Scientist: A phenylalanine sits among leucines at the heart of this site. The target is a putative PIN family toxin from a Cytophagales toxin-antitoxin system, with this sequence: MSAKRAILDTNLWISFLISKNTLIETLLSTKKLQLVFSNELLDEFIEVAKRPKLKAYFTSNSVENLLRLFSEYAELIEVTSVINICRDYKDNFLLALAIDSQADFLVTGDNDLLVLKNIRDTEIISFAELIEKLKA

The starting minibinder has 64 residues: DDLDDADSSSFRRFRRRQSRQWRRLFERLFDFLLDQLGDKLSDEEARKLEEKTEQYLERRLERQ

In silico complex, binder last:
């Protein structure tokens, strides 16, 4: 009965602004997946989403859809761990979030994270791998 | 019903603090997204979006 809990990296959250993703919506609506979020992930999302090339994707529909997805499926985790493994600070906050949330998955396209395979009990996987793991 | 003795009120205080933190996070997201829409919404449309969003937030927080 329990959903798997996943951290989506910033680029995946940006993709929901750009277009509807029926695969993730199905996993969420059928209770197979729950999303893990944090203040630091929001900070990164805001920084990326401010880029001028993304301006055209802010419409009433895309904004309302993001607000709905967040309000219905996102869980907030307070991050207190300090991770100093990576040179890139954005990778360190995702790893810290994984540790403090005990999420099942950290979903990313970043090869610098994917090569780690896991951090503690969190598997680091691509979106395609997430879909493959949960469709069964 | 079966309330265990220990920490009903402590658990409720913890959950209320988590709900307030979640609300603050959600309001940051809302403010950012509304700002990115800029002048694309009339004042009335912006007010209606805010009211609908408050309803979603209140329902979520009451159900925790």
């Amino acid at each position: 009965m329990s959903a798997k809990r996943a951290i989506l990296d910033t680029n995946l959250w940006i993709s929901f602004l750009i277009s509807k993703n029926t695969l993730i919506e199905t996993l969420l609506s059928t209770k197979k997946l729950q999303l893990v979020f944090s203040n630091e992930l929001l900070d990164e999302f805001i920084e990326v989403a401010k880029r001028p090339k993304l301006k055209a994707y802010f419409t009433s529909n895309s904004v309302e859809n993001l607000l709905r997805l967040f309000s219905e499926y996102a869980e907030l985790i307070e991050v207190t761990s300090v991770i100093n493994i990576c040179r890139d600070y954005k990778d360190n906050f995702l790893l810290a979030l994984a540790i403090d949330s005990q999420a099942d998955f950290l979903v990313t396209g970043d090869n610098d994270l994917l090569v780690l395979k896991n951090i503690r009990d969190t598997e680091i996987i691509s979106f395609a791998e997430l879909i493959e793991k949960l469709k069964a | 019903d079966d309330l265990d003795d220990a920490d009903s009120s402590s658990f409720r205080r913890f959950r209320r603090r988590q709900s307030r933190q979640w609300r603050r996070l959600f309001e940051r997201l809302f403010d950012f997204l509304l700002d990115q829409l800029g002048d694309k919404l009339s004042d009335e449309e912006a007010r209606k979006l805010e009211e609908k969003t408050e309803q979603y937030l209140e329902r979520r927080l009451e159900r925790q």

How do they meet?

Colleague: All structures and outcomes here are computed, not measured, with designs judged by scoring their predicted interfaces. That phenylalanine is target Phe70, in a hydrophobic patch with Leu42, Leu67 and Leu76. The binder's first helix covers it with Trp22, Leu25, Phe26 and Leu29, while its Phe32, Leu33 and Leu37 gather around target Phe58. The second helix runs past target Glu64 and Ser71.

Scientist: What does R28T do, in the binder's first helix?

Colleague: It is superior by the score and becomes the baseline. Threonine keeps arginine's contact with target Leu42 but gives up a hydrogen bond to Asn39 and a salt bridge with Asp43. Binder Trp22 shifts its contacts, and binder Gln18 gains a hydrogen bond to the target's Leu76 backbone, so the smaller residue may let the helix settle differently.

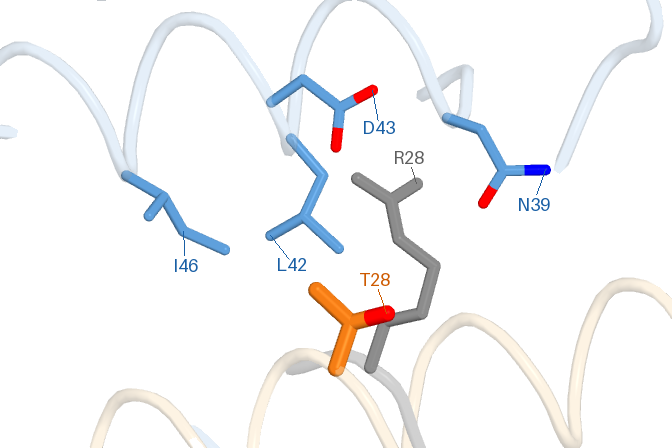
R28T is shown with the old side chain gray, the new one orange, and target Asn39, Leu42, Asp43 and Ile46 blue. Each close-up shows one of several predicted models, with close polar atoms joined by dashes; a bond that most other predictions lack is treated as absent in the text.

Scientist: And K40Y, farther along that helix?

Colleague: That change is inferior by the score. Lysine only grazes target Lys55 and Phe58, and tyrosine finds no lasting partner. Such sparse contacts explain little.

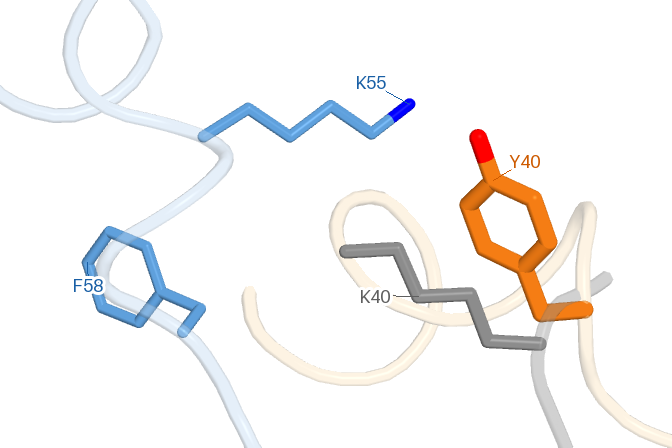
K40Y appears beside target Lys55 and Phe58.

Scientist: What about Y56K, in the second helix?

Colleague: By the score, it is far inferior. Tyrosine lies against target Glu64, Leu67, Arg68 and Ser71, with hydrogen bonds to Glu64 and Ser71. Lysine trades all this for a salt bridge with target Glu72, apparently a poor substitute for the ring's broad packing.

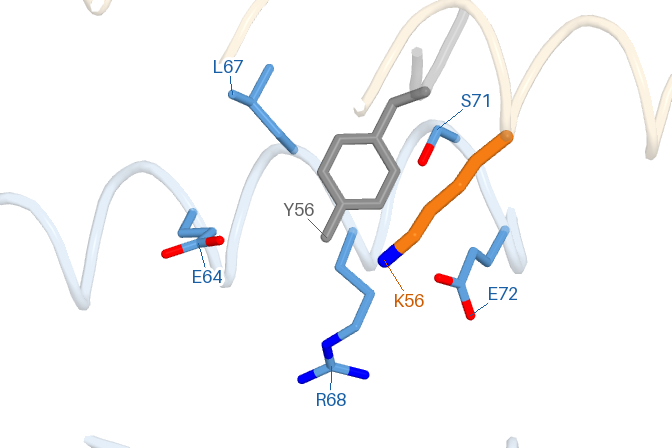
Y56K is drawn with target Glu64, Leu67, Arg68, Ser71 and Glu72.

Scientist: How does Y56L compare with the baseline?

Colleague: It is inferior by the score. Leucine still reaches target Leu67 and Ser71, but loses Glu64, Arg68 and the hydrogen bonds. Being hydrophobic seems insufficient here.

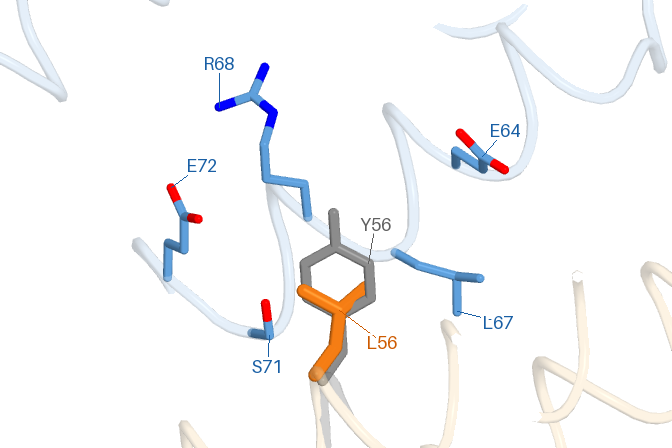
Y56L is shown near target Glu64, Leu67, Arg68 and Ser71.

Scientist: Suppose F32M and T53I come together, one on each helix?

Colleague: The pair is far inferior by the score. In the baseline, binder Phe32 nestles among target Ile46, Ala49, Lys50 and Phe58, and binder Thr53 touches target Leu67. The variant cannot be placed reliably, so its contacts are unknown, and neither change can be singled out.

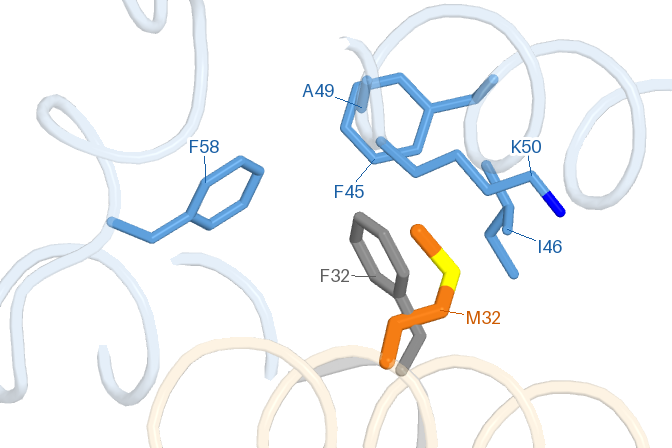
F32M, overlaid on the earlier design's pose, appears with target Ile46, Ala49, Lys50 and Phe58.

Scientist: And F32D with R59H, the latter on the second helix?

Colleague: This round is also far inferior by the score. Aspartate forms a salt bridge with target Lys50 but loses the ring's contacts with Ala49 and Phe58. Histidine turns a salt bridge with target Glu72 into a hydrogen bond. A charge in the hydrophobic pocket is a plausible cause, though the changes are not separated.

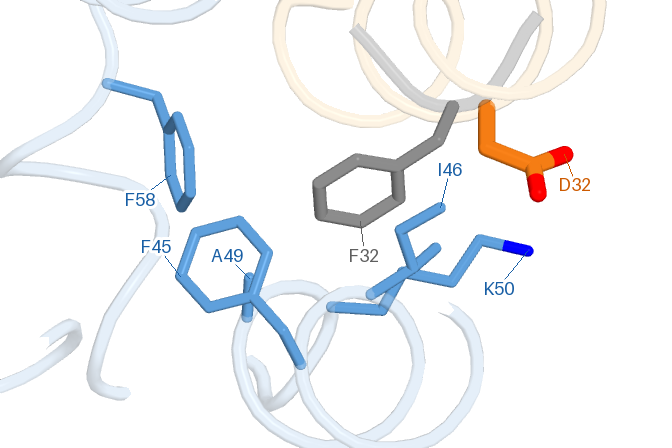
F32D is drawn among target Ile46, Ala49, Lys50 and Phe58.

Scientist: What happens with F26L, in the first helix?

Colleague: The result is far inferior by the score. Phenylalanine spans target Leu67, Phe70 and Ser71, whereas leucine reaches only Ser71. Binder Leu25 also loses target Phe70, suggesting that the ring helps seat its neighbors.

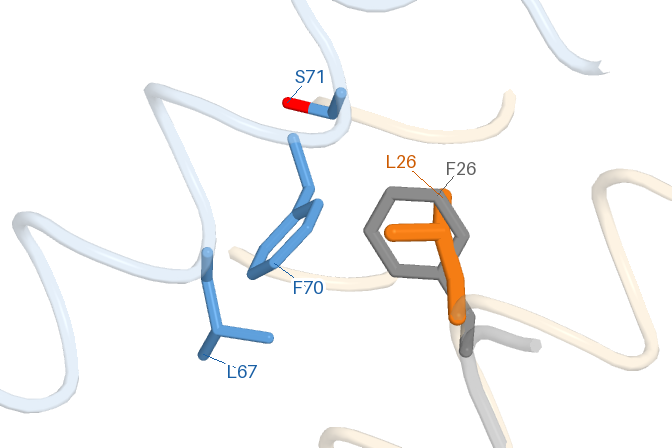
F26L appears with target Leu67, Phe70 and Ser71.

Scientist: How about F26H together with L29E?

Colleague: By the score, that combination is far inferior. Both original residues rest on target Leu67 and Phe70, and no trustworthy arrangement emerges for the variant. Polar groups probably suit this oily patch poorly, but their separate effects are unknown.

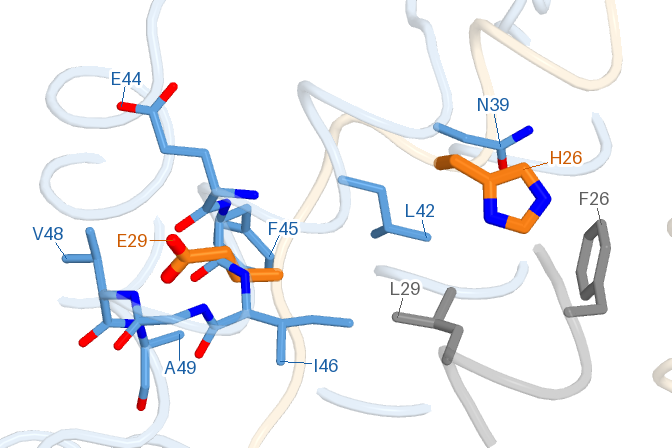
L29E and F26H are overlaid on the earlier design's pose, with target residues including Leu42, Phe45 and Ile46.

Scientist: What does R60Q do, late in the second helix?

Colleague: It comes out inferior by the score. Arginine's packing against target Ser71 gives way to a hydrogen bond with the target's Ala74 backbone. That exchange does not clearly explain the decline.

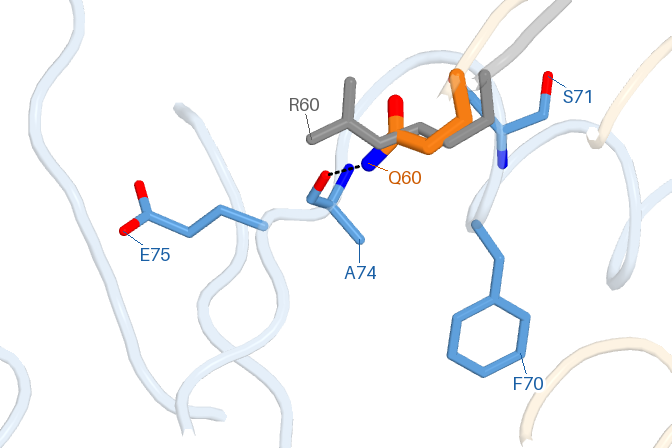
R60Q is shown with target Phe70, Ser71, Ala74 and Glu75.

Scientist: And L25E, back on the first helix?

Colleague: This is inferior by the score. Leucine touches target Leu42, Phe70 and Leu76, while glutamate lies against Asn39, close to Asp43. Lost hydrophobic packing and repulsion between the acids probably both contribute.

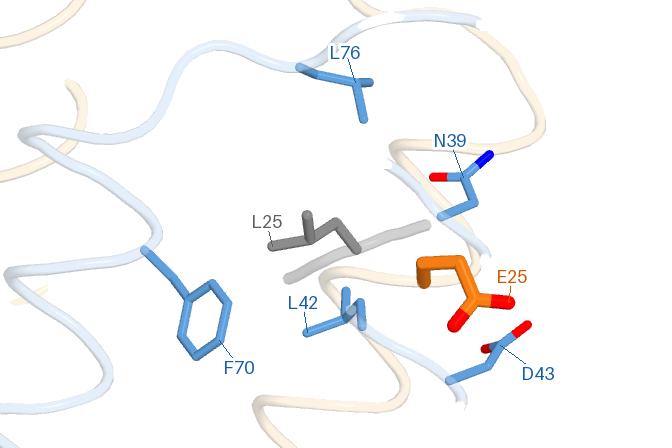
L25E is drawn with target Asn39, Leu42, Asp43, Phe70 and Leu76.

Scientist: What comes of R59N?

Colleague: It is about level by the score, so the baseline still carries only R28T. The salt bridge with target Glu72 disappears, and asparagine merely brushes target Ser71. That bridge appears dispensable.

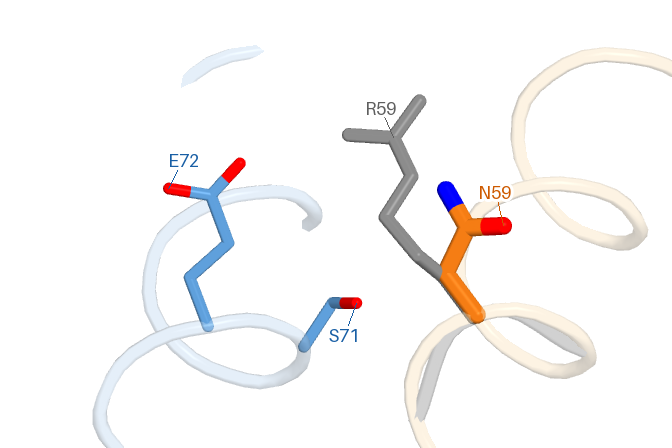
R59N appears beside target Ser71 and Glu72.

Scientist: How do Q18V and Y56H fare, one on each helix?

Colleague: Together they are far inferior by the score. Valine loses glutamine's hydrogen bond to the target's Leu76 backbone. Histidine keeps much of tyrosine's role, hydrogen bonding to target Glu64 and Ser71 and touching Leu67 and Arg68. The missing bond, the smaller ring or both could be responsible.

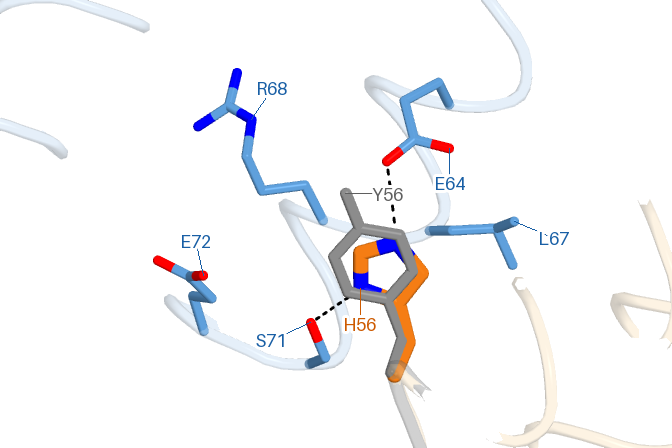
Y56H is shown with target Glu64, Leu67, Arg68 and Ser71.

Scientist: And the adjacent changes F32T and L33E?

Colleague: They are far inferior by the score. Binder Phe32 and Leu33 share target Phe58 in the baseline, with the leucine also covering target Val63 and Leu67. The variant's placement is uncertain, but shrinking one hydrophobic residue and charging its neighbor plausibly disrupts this patch.

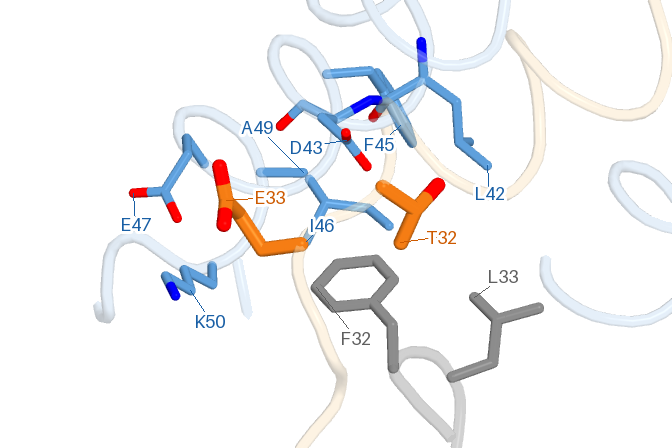
F32T and L33E, overlaid on the earlier design's pose, appear with target Phe45, Ile46, Ala49 and Lys50.

Scientist: What about L25F with L37I, both on the first helix?

Colleague: This pair is superior by the score and joins R28T in the baseline. Phenylalanine keeps target Leu42, Phe70 and Leu76 and adds Phe37 and Asn39, including a backbone hydrogen bond to the latter. Isoleucine touches target Phe58, Thr59 and Val63, just as leucine does. The ring's wider reach may explain the gain, but neither change is tested alone.

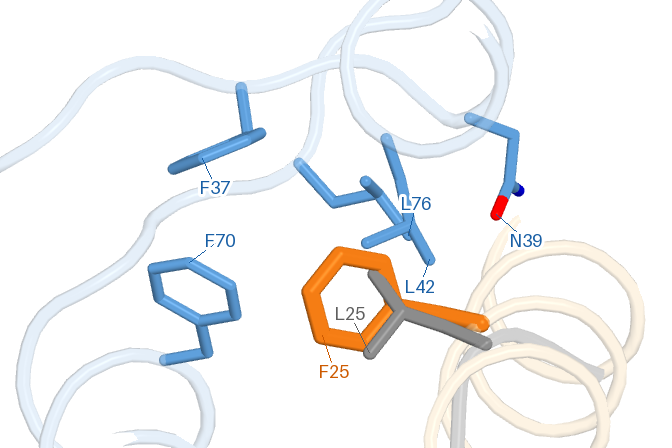
L25F is drawn among target Phe37, Asn39, Leu42, Phe70 and Leu76.

Scientist: And R24S with F26Q, on the same helix?

Colleague: Against the new baseline, this round is far inferior by the score. Serine loses arginine's contact with target Asn39 and its salt bridge with Asp43. Binder Phe26, now touching only target Ser71, becomes a glutamine that hydrogen bonds there. Binder Gln18 and Gln21 also lose hydrogen bonds, suggesting a wider disturbance from either change or both.

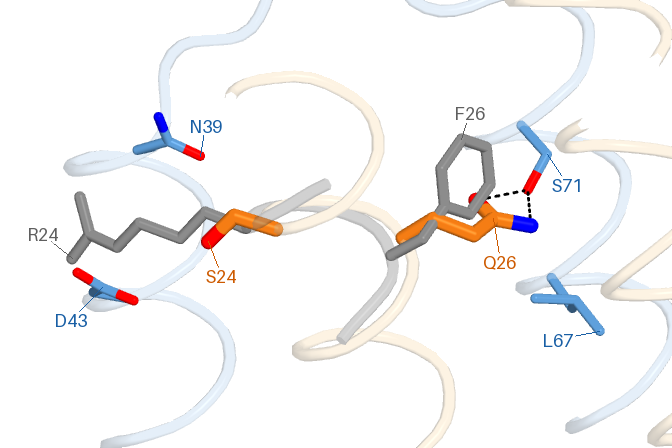
F26Q and R24S appear with target Asn39, Asp43, Leu67 and Ser71.

Scientist: What does K52Y do, on the second helix?

Colleague: It is inferior by the score. Lysine forms a salt bridge with target Glu64 and touches Leu67, while tyrosine only rests against Glu64. The positive charge seems useful there.

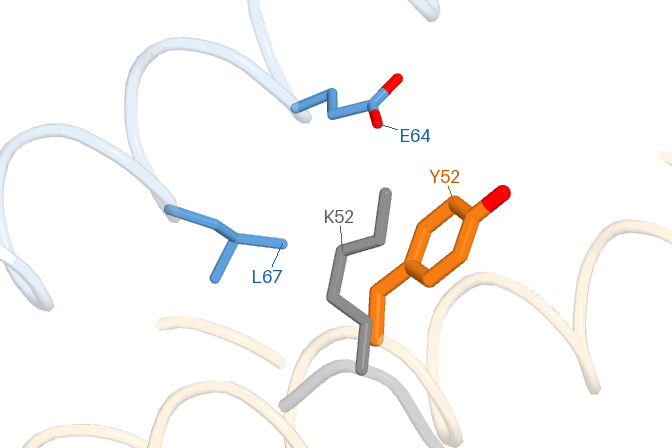
K52Y is shown beside target Glu64 and Leu67.

Scientist: Which design is best overall?

Colleague: The one carrying R28T, L25F and L37I is far superior to the start by the score, and its interface is predicted with confidence: DDLDDADSSSFRRFRRRQSRQWRRFFETLFDFLLDQIGDKLSDEEARKLEEKTEQYLERRLERQ

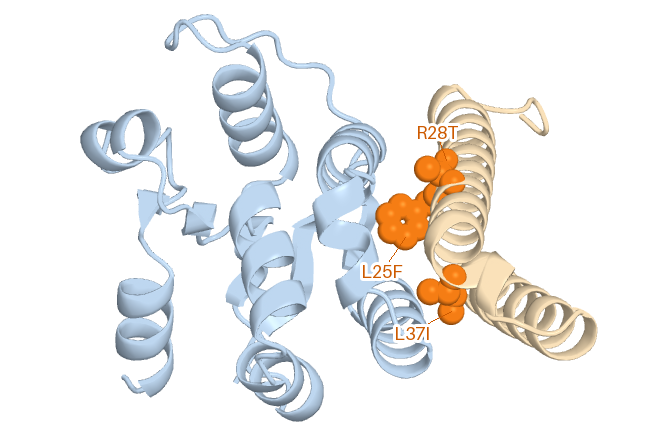
The final complex shows the target in pale blue and the binder in pale orange, with side chains that differ from the start as orange spheres.

Scientist: So what does this target want from a binder?

Colleague: The predictions favor a hydrophobic face on the first helix. Binder Phe25 and Leu29 cover the patch around target Phe70, with an aromatic Phe26 alongside, while binder Phe32, Leu33 and Ile37 cover the region around target Phe58 and Val63. At binder position 28, small threonine is preferred to arginine. On the second helix, they favor Tyr56 across target Leu67, Arg68 and Ser71, Lys52 beside target Glu64, and Arg60 near target Ser71.

Binder Gln18, Gln21 and Arg24 supply polar contacts whose individual worth is untested, and position 59 tolerates asparagine. The predictions argue against shrinking the binder's aromatic side chains, putting tyrosine at its positions 40 or 52, or placing acids on its hydrophobic face, as at position 25 beside target Asp43.